# Reading a nanobody interface with a DUF4440 protein, edit by edit

The starting design was a 126-residue nanobody directed at a DUF4440 domain-containing protein from Erythrobacteraceae. Every structure and outcome here was computed by a model, and none came from an assay.

Target sequence: MQSYNAGDAEAAARHYAPDAFVFIPGQELRTGRDEIRANISRFMADPNFALAYENERLDVAASNDLAYSRGLLTVSYTDPATDAVRTIQSHYLLVMRRDPNDGWQVVQDISF

Starting nanobody: QVQLVESGGGLVQAGGSLRLSCAASGRTRTLDAVGWFRQAQGKEREFVATINWNGGSTYYTNSVKGRFTISRDDATNTVYLQMNSLKPEDTAIYYCAAILSFYPVPPSIPDFYDYWGQGTQVTVSS

Folding the sequences together gives this model.
């Protein structure tokens, strides 16, 4: 069985801007790459973690410096209270900004 | 951690067909999607097609819909791009690229692709 490593969490976190926010209902607000990477690492360490999504809409501003993407998200993980697999379906909205030096990065990551 | 190797490029006359292959190796269970981008001389890299690793959803840029088909062989971890009805405007270096599985990013933005192949040239003569 192949599994994630620390390099994978770092790579995923680099897609977030240094000032990014992650909103998940019922969880503490996460801000900045360190908190976001920590959350990514936690999910990557879960052998029951699985993510599936369907991108439904992407609009890029004419100025090519701001965009949003939305769609459907299904996440599976190990419920720490019961040790059972839990699956949640939700909607997601991403707001992304294009940095001249770093390219497109996520600045808002909202699940609902 | 993931290596992508493209093959199948070459010279073809307009109206012809080519099939590109992208063989993925290494920690491939960490991938969310594999797709194709292309870059014509003097132009920015442009999205062509992507297939999600889970569920098999496909996405295409408008100019290739109906002509190009992306598919995946799970047994060999290989993604194919079948290119039919080729036009001179399809001439470009074609790159295979992959998204690390964690996060729902739009498949048409190359900045979110974590692994890239070396590219294979496709030349369509009139």
């Amino acid at each position: 069985m192949q599994s994630y490593n620390a390099g994978d969490a770092e790579a995923a976190a680099r897609h977030y801007a240094p000032d990014a926010f992650v909103f998940i209902p019922g969880q503490e607000l996460r801000t900045g790459r360190d908190e976001i990477r920590a959350n990514i690492s936690r999910f990557m360490a879960d052998p029951n973690f699985a993510l599936a999504y369907e991108n439904e809409r992407l609009d890029v501003a004419a100025s090519n410096d701001l965009a949003y993407s939305r769609g459907l998200l299904t996440v599976s993980y190990t419920d720490p209270a019961t040790d059972a697999v839990r699956t949640i379906q939700s909607h997601y909205l991403l707001v992304m900004r294009r940095d001249p030096n770093d390219g497109w990065q996520v600045v808002q990551d909202i699940s609902f | 951690q993931v290596q992508l190797v493209e093959s199948g490029g070459g010279l073809v006359q307009a109206g012809g067909s080519l099939r590109l292959s992208c063989a993925a190796s290494g920690r491939t269970r960490t991938l969310d999607a594999v797709g194709w981008f292309r870059q014509a001389q003097g132009k920015e890299r442009e999205f062509v097609a992507t297939i999600n690793w889970n569920g098999g959803s496909t996405y295409y840029t408008n100019s290739v819909k109906g002509r190009f088909t992306i598919s995946r062989d799970d047994a060999t971890n290989t993604v194919y791009l079948q290119m039919n009805s080729l036009k001179p405007e399809d001439t470009a270096i074609y790159y295979c690229a992959a998204i690390l599985s964690f996060y729902p990013v739009p498949p048409s933005i190359p900045d979110f692709y974590d692994y890239w192949g070396q590219g294979t040239q496709v030349t369509v003569s009139s």

Residues are numbered sequentially along each chain, not by an antibody scheme.

The nanobody made most of its contacts through CDR3, which lay across the target's strands and reached its neighbouring helices. From CDR1, R27 and T30 met the target's N-terminal region and D32 met target Y53. From CDR2, N52, N54 and Y59 hydrogen-bonded to the backbone of the target strand spanning L51 to N55.

Each variant was made from, and compared with, the best design so far, called the parent. All edits were to the nanobody.

## 1. Y103D/S108R

In CDR3, Y103 rested against target Y16 and D109, while S108 only grazed target L58. The pair of edits was predicted to diminish binding sharply, and the starting design remained the parent.

The model could not place this variant with confidence. An aspartate near target D109 might be repelled, and an arginine might crowd target L58, but neither edit was isolated.

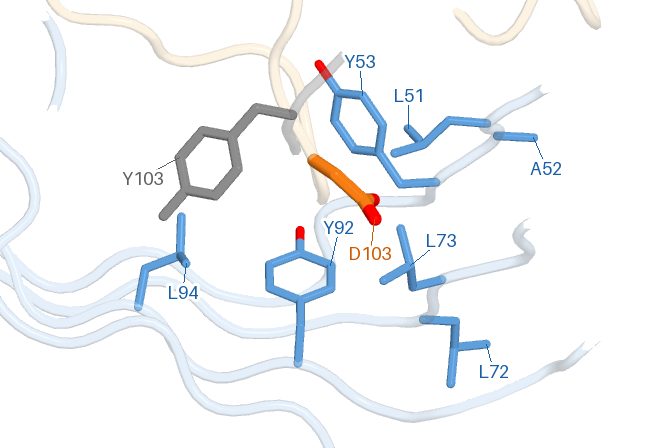
Y103D, laid onto the earlier design's pose near target Y53, L73, Y92 and L94, with the old side chain gray, the new one orange and target residues blue. The close-ups each come from a single predicted structure, whose polar contacts are dashed; the description keeps to bonds found in a majority of the models.

## 2. P106L

P106 in CDR3 sat against target L58, S69 and M96. With leucine there, the modelled interaction became much weaker, and the edit was dropped.

Leucine reached the same residues, but nearby P107 lost target N55 and I109 lost target L58. Proline's ring restrains the backbone, so it probably held the loop in a shape that a larger, more flexible residue could not maintain.

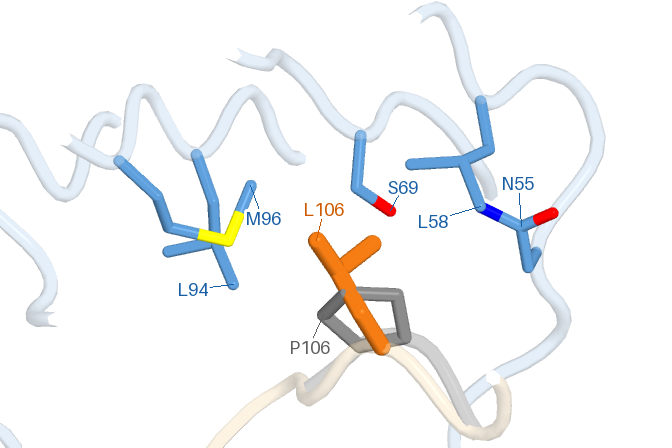
P106L beside target L58, S69 and M96.

## 3. R27I

R27 in CDR1 formed a salt bridge with target D8, hydrogen-bonded to the backbone of target S3 and touched target Y4. By the model, the variant was about as likely to bind as the parent, which was kept.

Isoleucine made no lasting contact with the target. The arginine's interactions apparently added little, as often happens when polar groups at an interface edge can be satisfied by water instead.

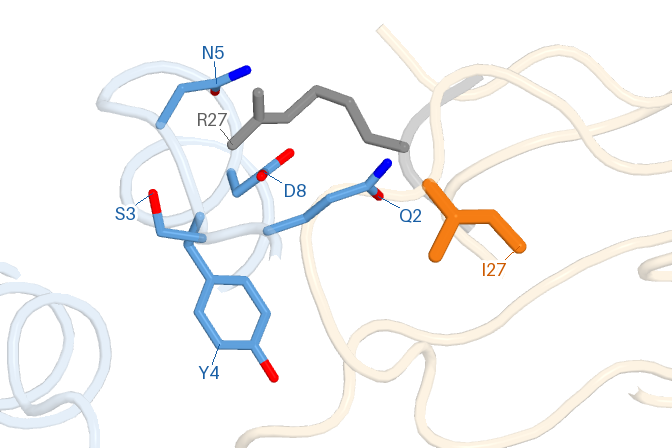
R27I with target S3, Y4 and D8.

## 4. Y103N/P107L

Y103 again started against target Y16 and D109, and P107, also in CDR3, lay against target N55. Together the edits were predicted to boost binding, and this variant became the parent.

N103 hydrogen-bonded to target H15 and Y16, while L107 brushed target Y53. The CDR2 hydrogen bonds to the target backbone disappeared. A small, neutral amide may suit the polar groups around position 103, and replacing proline frees a backbone NH at 107, but the credit cannot be divided.

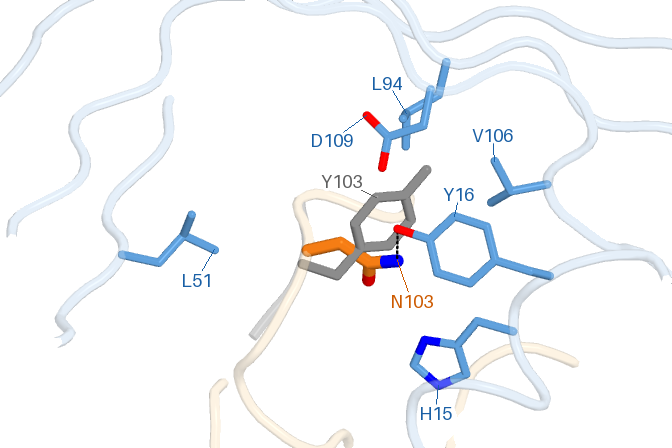
Y103N near target H15, Y16 and D109.

## 5. F102M/F112D

Both phenylalanines belonged to CDR3. F102 nestled among target A12, I40, F43, M44 and F49. F112 touched target H15, M96, W104, Q105 and V106, and its backbone hydrogen-bonded to that histidine. The variant was far less likely to bind, by the model, and was discarded.

No reliable pose emerged. Methionine is still hydrophobic, whereas aspartate would put a charge where an aromatic ring had been enclosed. F112D is therefore the likelier cause, though it was not tested alone.

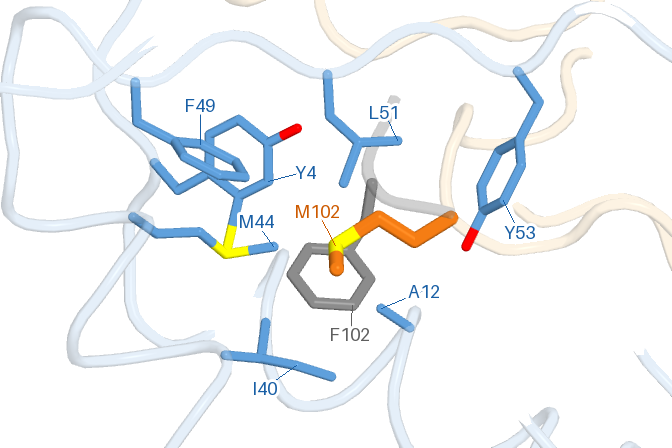
F102M among target A12, I40, M44 and F49.

## 6. I99P

I99, near the start of CDR3, made only glancing contact with target H15. The modelled interaction grew stronger with proline, so I99P was carried forward alongside Y103N/P107L.

P99 itself merely skimmed target Y53, but N52 and Y59 in CDR2 regained their hydrogen bonds to the target backbone. The benefit was probably indirect, with a stiffer loop base helping to seat the rest of the nanobody.

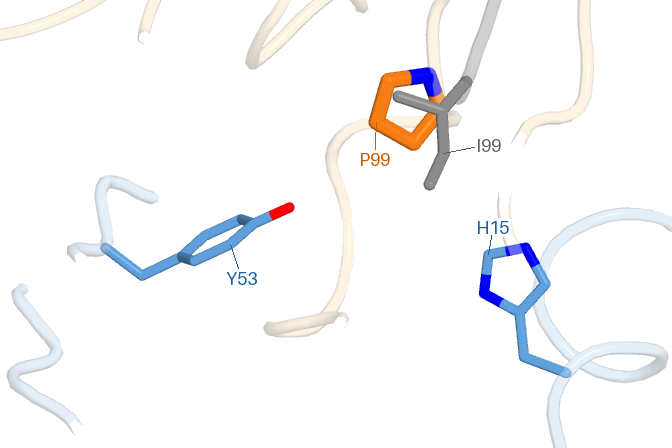
I99P with target H15 and Y53.

## 7. V105S/D111W

In CDR3, the backbone of V105 hydrogen-bonded to target N55. D111 lay against target W104 and hydrogen-bonded to its backbone. A large loss of binding was predicted, and the parent stayed.

The model found no convincing placement for the variant. Serine removes hydrophobic surface, while tryptophan adds bulk and cannot accept a hydrogen bond as aspartate does. Either could have been responsible.

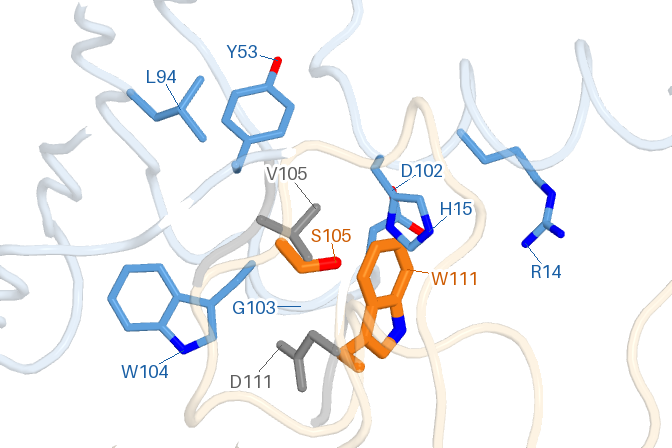
V105S/D111W with target H15, Y53, L94 and W104.

## 8. S108F

S108 in CDR3 was only just in contact with target L58. Phenylalanine made the modelled interaction far weaker and was not retained.

The ring did settle against target L58, but the backbones of V105 and L107 lost their hydrogen bonds to target N55, and P104 shifted from target L73 to L94. Bulk here seems to displace the loop, which would also fit the outcome of the variant containing S108R.

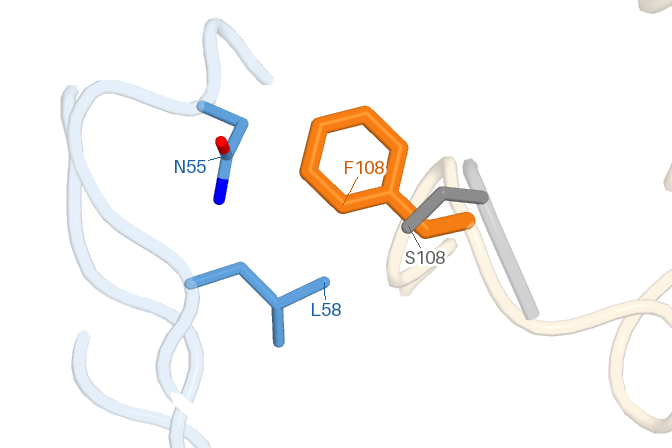
S108F beside target N55 and L58.

## 9. D32L

D32 in CDR1 touched target Y53 and hydrogen-bonded to it. This edit was predicted to diminish binding, leaving the parent in place.

Leucine contacted target L51 and Y53 but could not make the hydrogen bond, and V105 and L107 again lost their backbone bonds to target N55. Extra hydrophobic contact apparently did not repay the loss of a polar partner for the tyrosine.

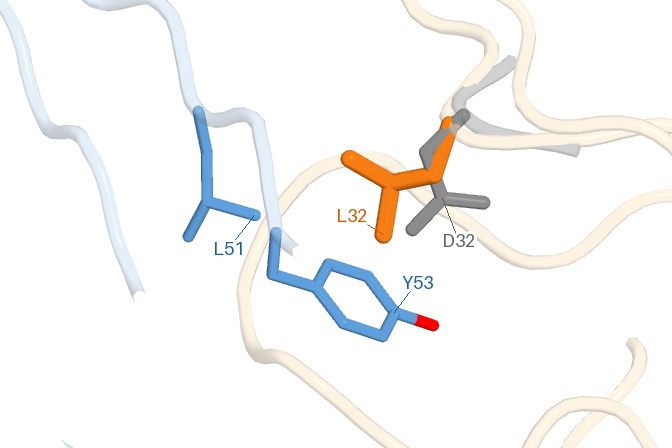
D32L next to target L51 and Y53.

## 10. V105E

V105 in CDR3, whose backbone bonded to target N55, was now changed alone. By the model, the glutamate variant was much less likely to bind, and it was set aside.

E105 lay against target Y53 without the backbone bond, while D32 and Y59 lost some of their contact with that strand. A charge is probably costly so close to target Y53 and L94, where valine offers a compact nonpolar surface.

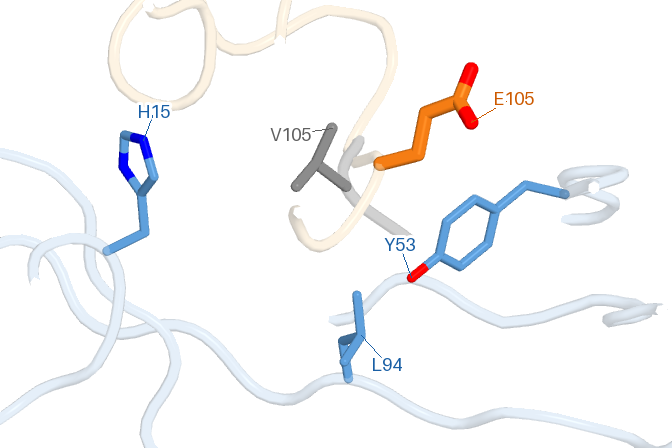
V105E near target H15, Y53 and L94.

## 11. D32S

This edit returned to D32 in CDR1 and its hydrogen bond with target Y53. Predicted binding was essentially unchanged, so the parent kept its aspartate.

Serine preserved both the contact and the hydrogen bond. Read alongside D32L, this suggests that the position needs a small hydrogen-bonding side chain, with the charge being optional.

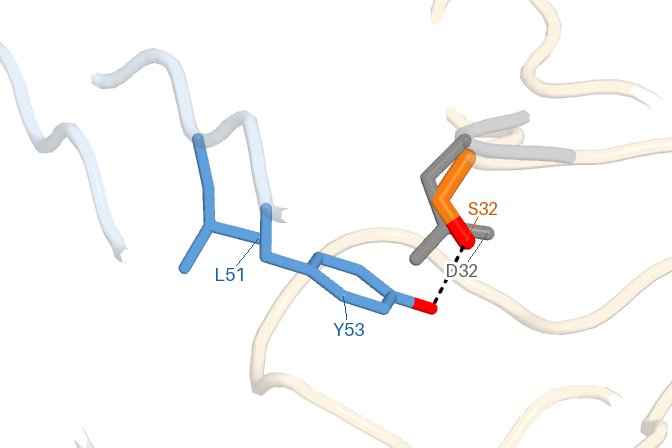
D32S next to target L51 and Y53.

## 12. S101T

S101 in CDR3 hydrogen-bonded through its backbone to target Y4. The modelled interaction held about level, and the edit was not adopted.

Threonine touched target L51 instead, and Y115 of the nanobody lost a hydrogen bond to target D8. The added methyl group seems to have been accommodated without any net benefit.

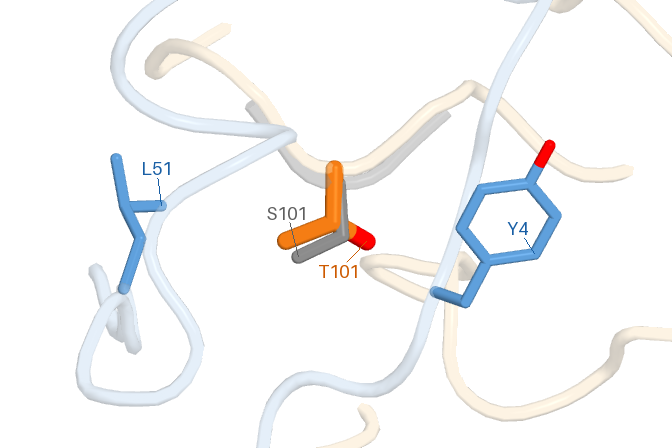
S101T with target Y4 and L51.

## 13. P99A/F102L

In CDR3, P99 lightly touched target Y53, and F102 sat among target I40, F43, M44 and F49. The variant was less likely to bind, by the model, and the parent stood.

A99 had no steady contact. L102 kept target M44 but otherwise shifted toward target Y4, D8 and A12. The N52 and Y59 hydrogen bonds that had returned with I99P vanished again. A looser loop base, a poorly filled pocket or both could explain the result.

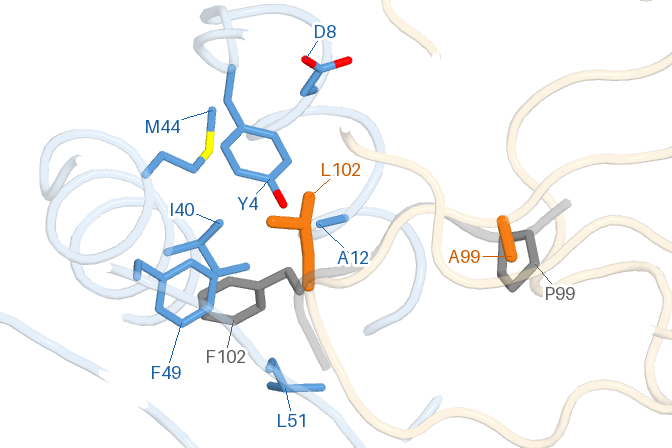
P99A/F102L with target Y4, D8, A12, I40, M44 and F49.

## 14. F112Y

F112 in CDR3 was surrounded by target H15, M96, W104, Q105 and V106, with a backbone hydrogen bond to the histidine. Adding a hydroxyl was predicted to diminish binding greatly, and phenylalanine stayed.

Tyrosine kept those neighbours and hydrogen-bonded to the backbone of target W104, Q105 and V106, although the bond to target H15 was lost. The contacts alone do not explain so large a drop. The site may be too tight, or too poorly hydrated, for an extra polar group.

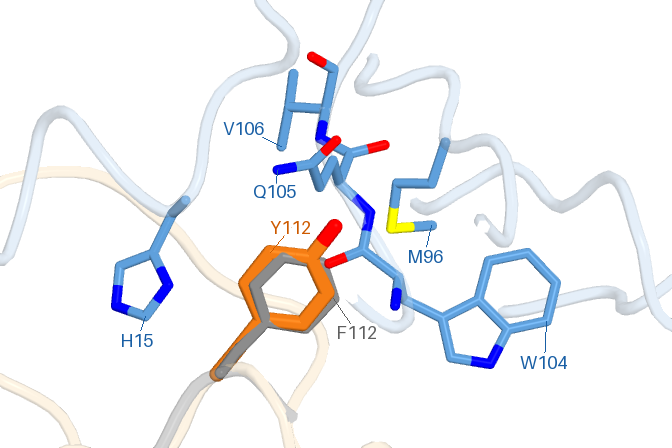
F112Y among target H15, M96, W104, Q105 and V106.

## 15. V105T/D114E

V105 made its backbone bond to target N55, and D114, late in CDR3, touched and hydrogen-bonded to target H15. The modelled interaction weakened greatly, so neither edit was kept.

E114 retained the hydrogen bond, while T105 only grazed target Y53, L94 and V106. Positions 59, 105 and 107 all lost their bonds to target N55. Threonine is shaped like valine, so its polarity is a plausible cause, consistent with the serine and glutamate variants. D114E may also have contributed.

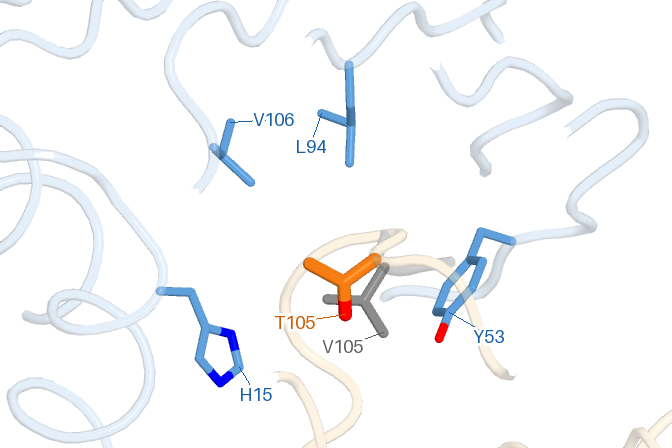
V105T near target Y53, L94 and V106.

## 16. P104W/D114T

In CDR3, P104 fitted against target Y53, L73 and Y92, and D114 was bonded to target H15. The model made this variant far less likely to bind, and it was abandoned.

The new tryptophan additionally reached target L51, L94 and D109, but N52 and Y59 in CDR2 lost their hydrogen bonds. T114 barely reached target A11 and H15. The large ring may have pushed the nanobody out of position, though the lost histidine bond could matter too.

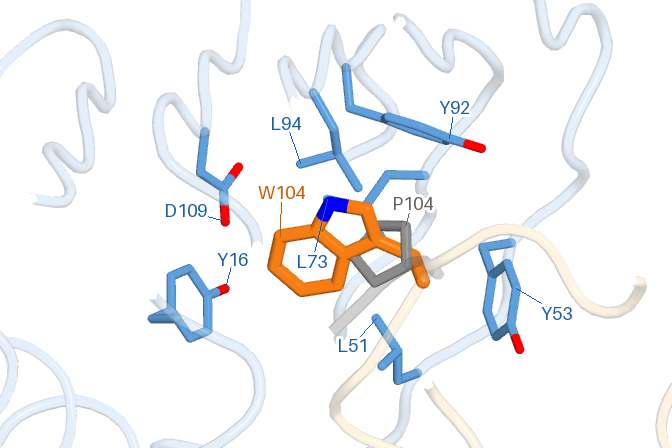
P104W among target L51, Y53, L73, Y92, L94 and D109.

## 17. F102M/L107H

F102 occupied the pocket of target I40, F43, M44 and F49. L107, further along CDR3, touched target Y53 and N55 and made a backbone hydrogen bond to the latter. Binding was predicted to stay about the same, and the parent was retained.

Methionine kept most of the pocket contacts. Histidine preserved the backbone bond, hydrogen-bonded further to target N55 and touched target L58. Unless the effects cancelled, both edits were tolerated, which supports the suspicion that F112D drove the loss in variant 5.

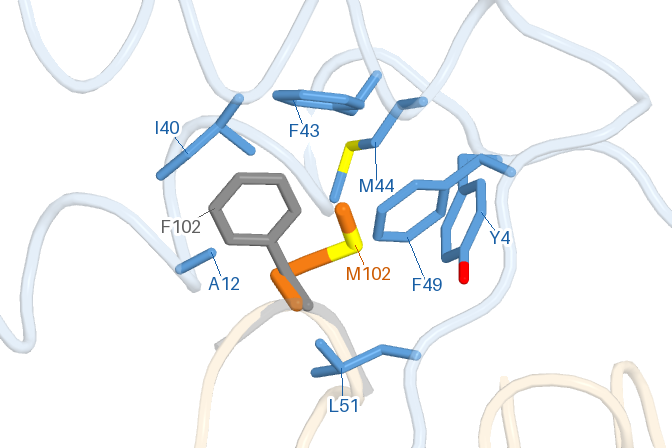
F102M among target I40, F43, M44 and F49.

## The best design

The best design was variant 6, carrying I99P/Y103N/P107L. It was far more likely to bind than the starting design, by the model, and its interface was predicted with confidence.

Final sequence: QVQLVESGGGLVQAGGSLRLSCAASGRTRTLDAVGWFRQAQGKEREFVATINWNGGSTYYTNSVKGRFTISRDDATNTVYLQMNSLKPEDTAIYYCAAPLSFNPVPLSIPDFYDYWGQGTQVTVSS

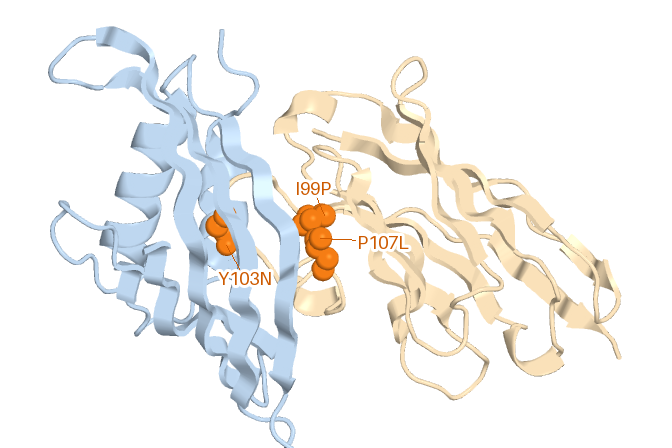
The final complex, with the target pale blue, the nanobody pale orange and the side chains that differ from the start as orange spheres.

## What this target wants from a binder

The predictions favored a well-shaped CDR3 with closely fitting hydrophobic side chains. That meant phenylalanine at 112 against target M96, W104 and V106, and phenylalanine, or perhaps methionine, at 102 against target I40, M44 and F49. Proline was favored at 99 and 106, as was valine at 105. Proline at 104, against target Y53, L73 and Y92, also seems worth keeping.

Among polar contacts, the model favored a small hydrogen-bonding residue at 32 for target Y53. Asparagine at 103, facing target H15 and Y16, was favored together with leucine at 107. The best design also kept D111 and D114, which were never changed alone, and the backbone bonds from 105 and 107 to target N55. Positions 27 and 101 each tolerated the substitution tried.

The predictions argued against bulk at 106 and 108, and probably at 104, against polar or charged side chains at 105 and 112, and against leucine at 32. New contacts rarely helped the modelled interaction when they disturbed the loop's existing fit along the target's strands.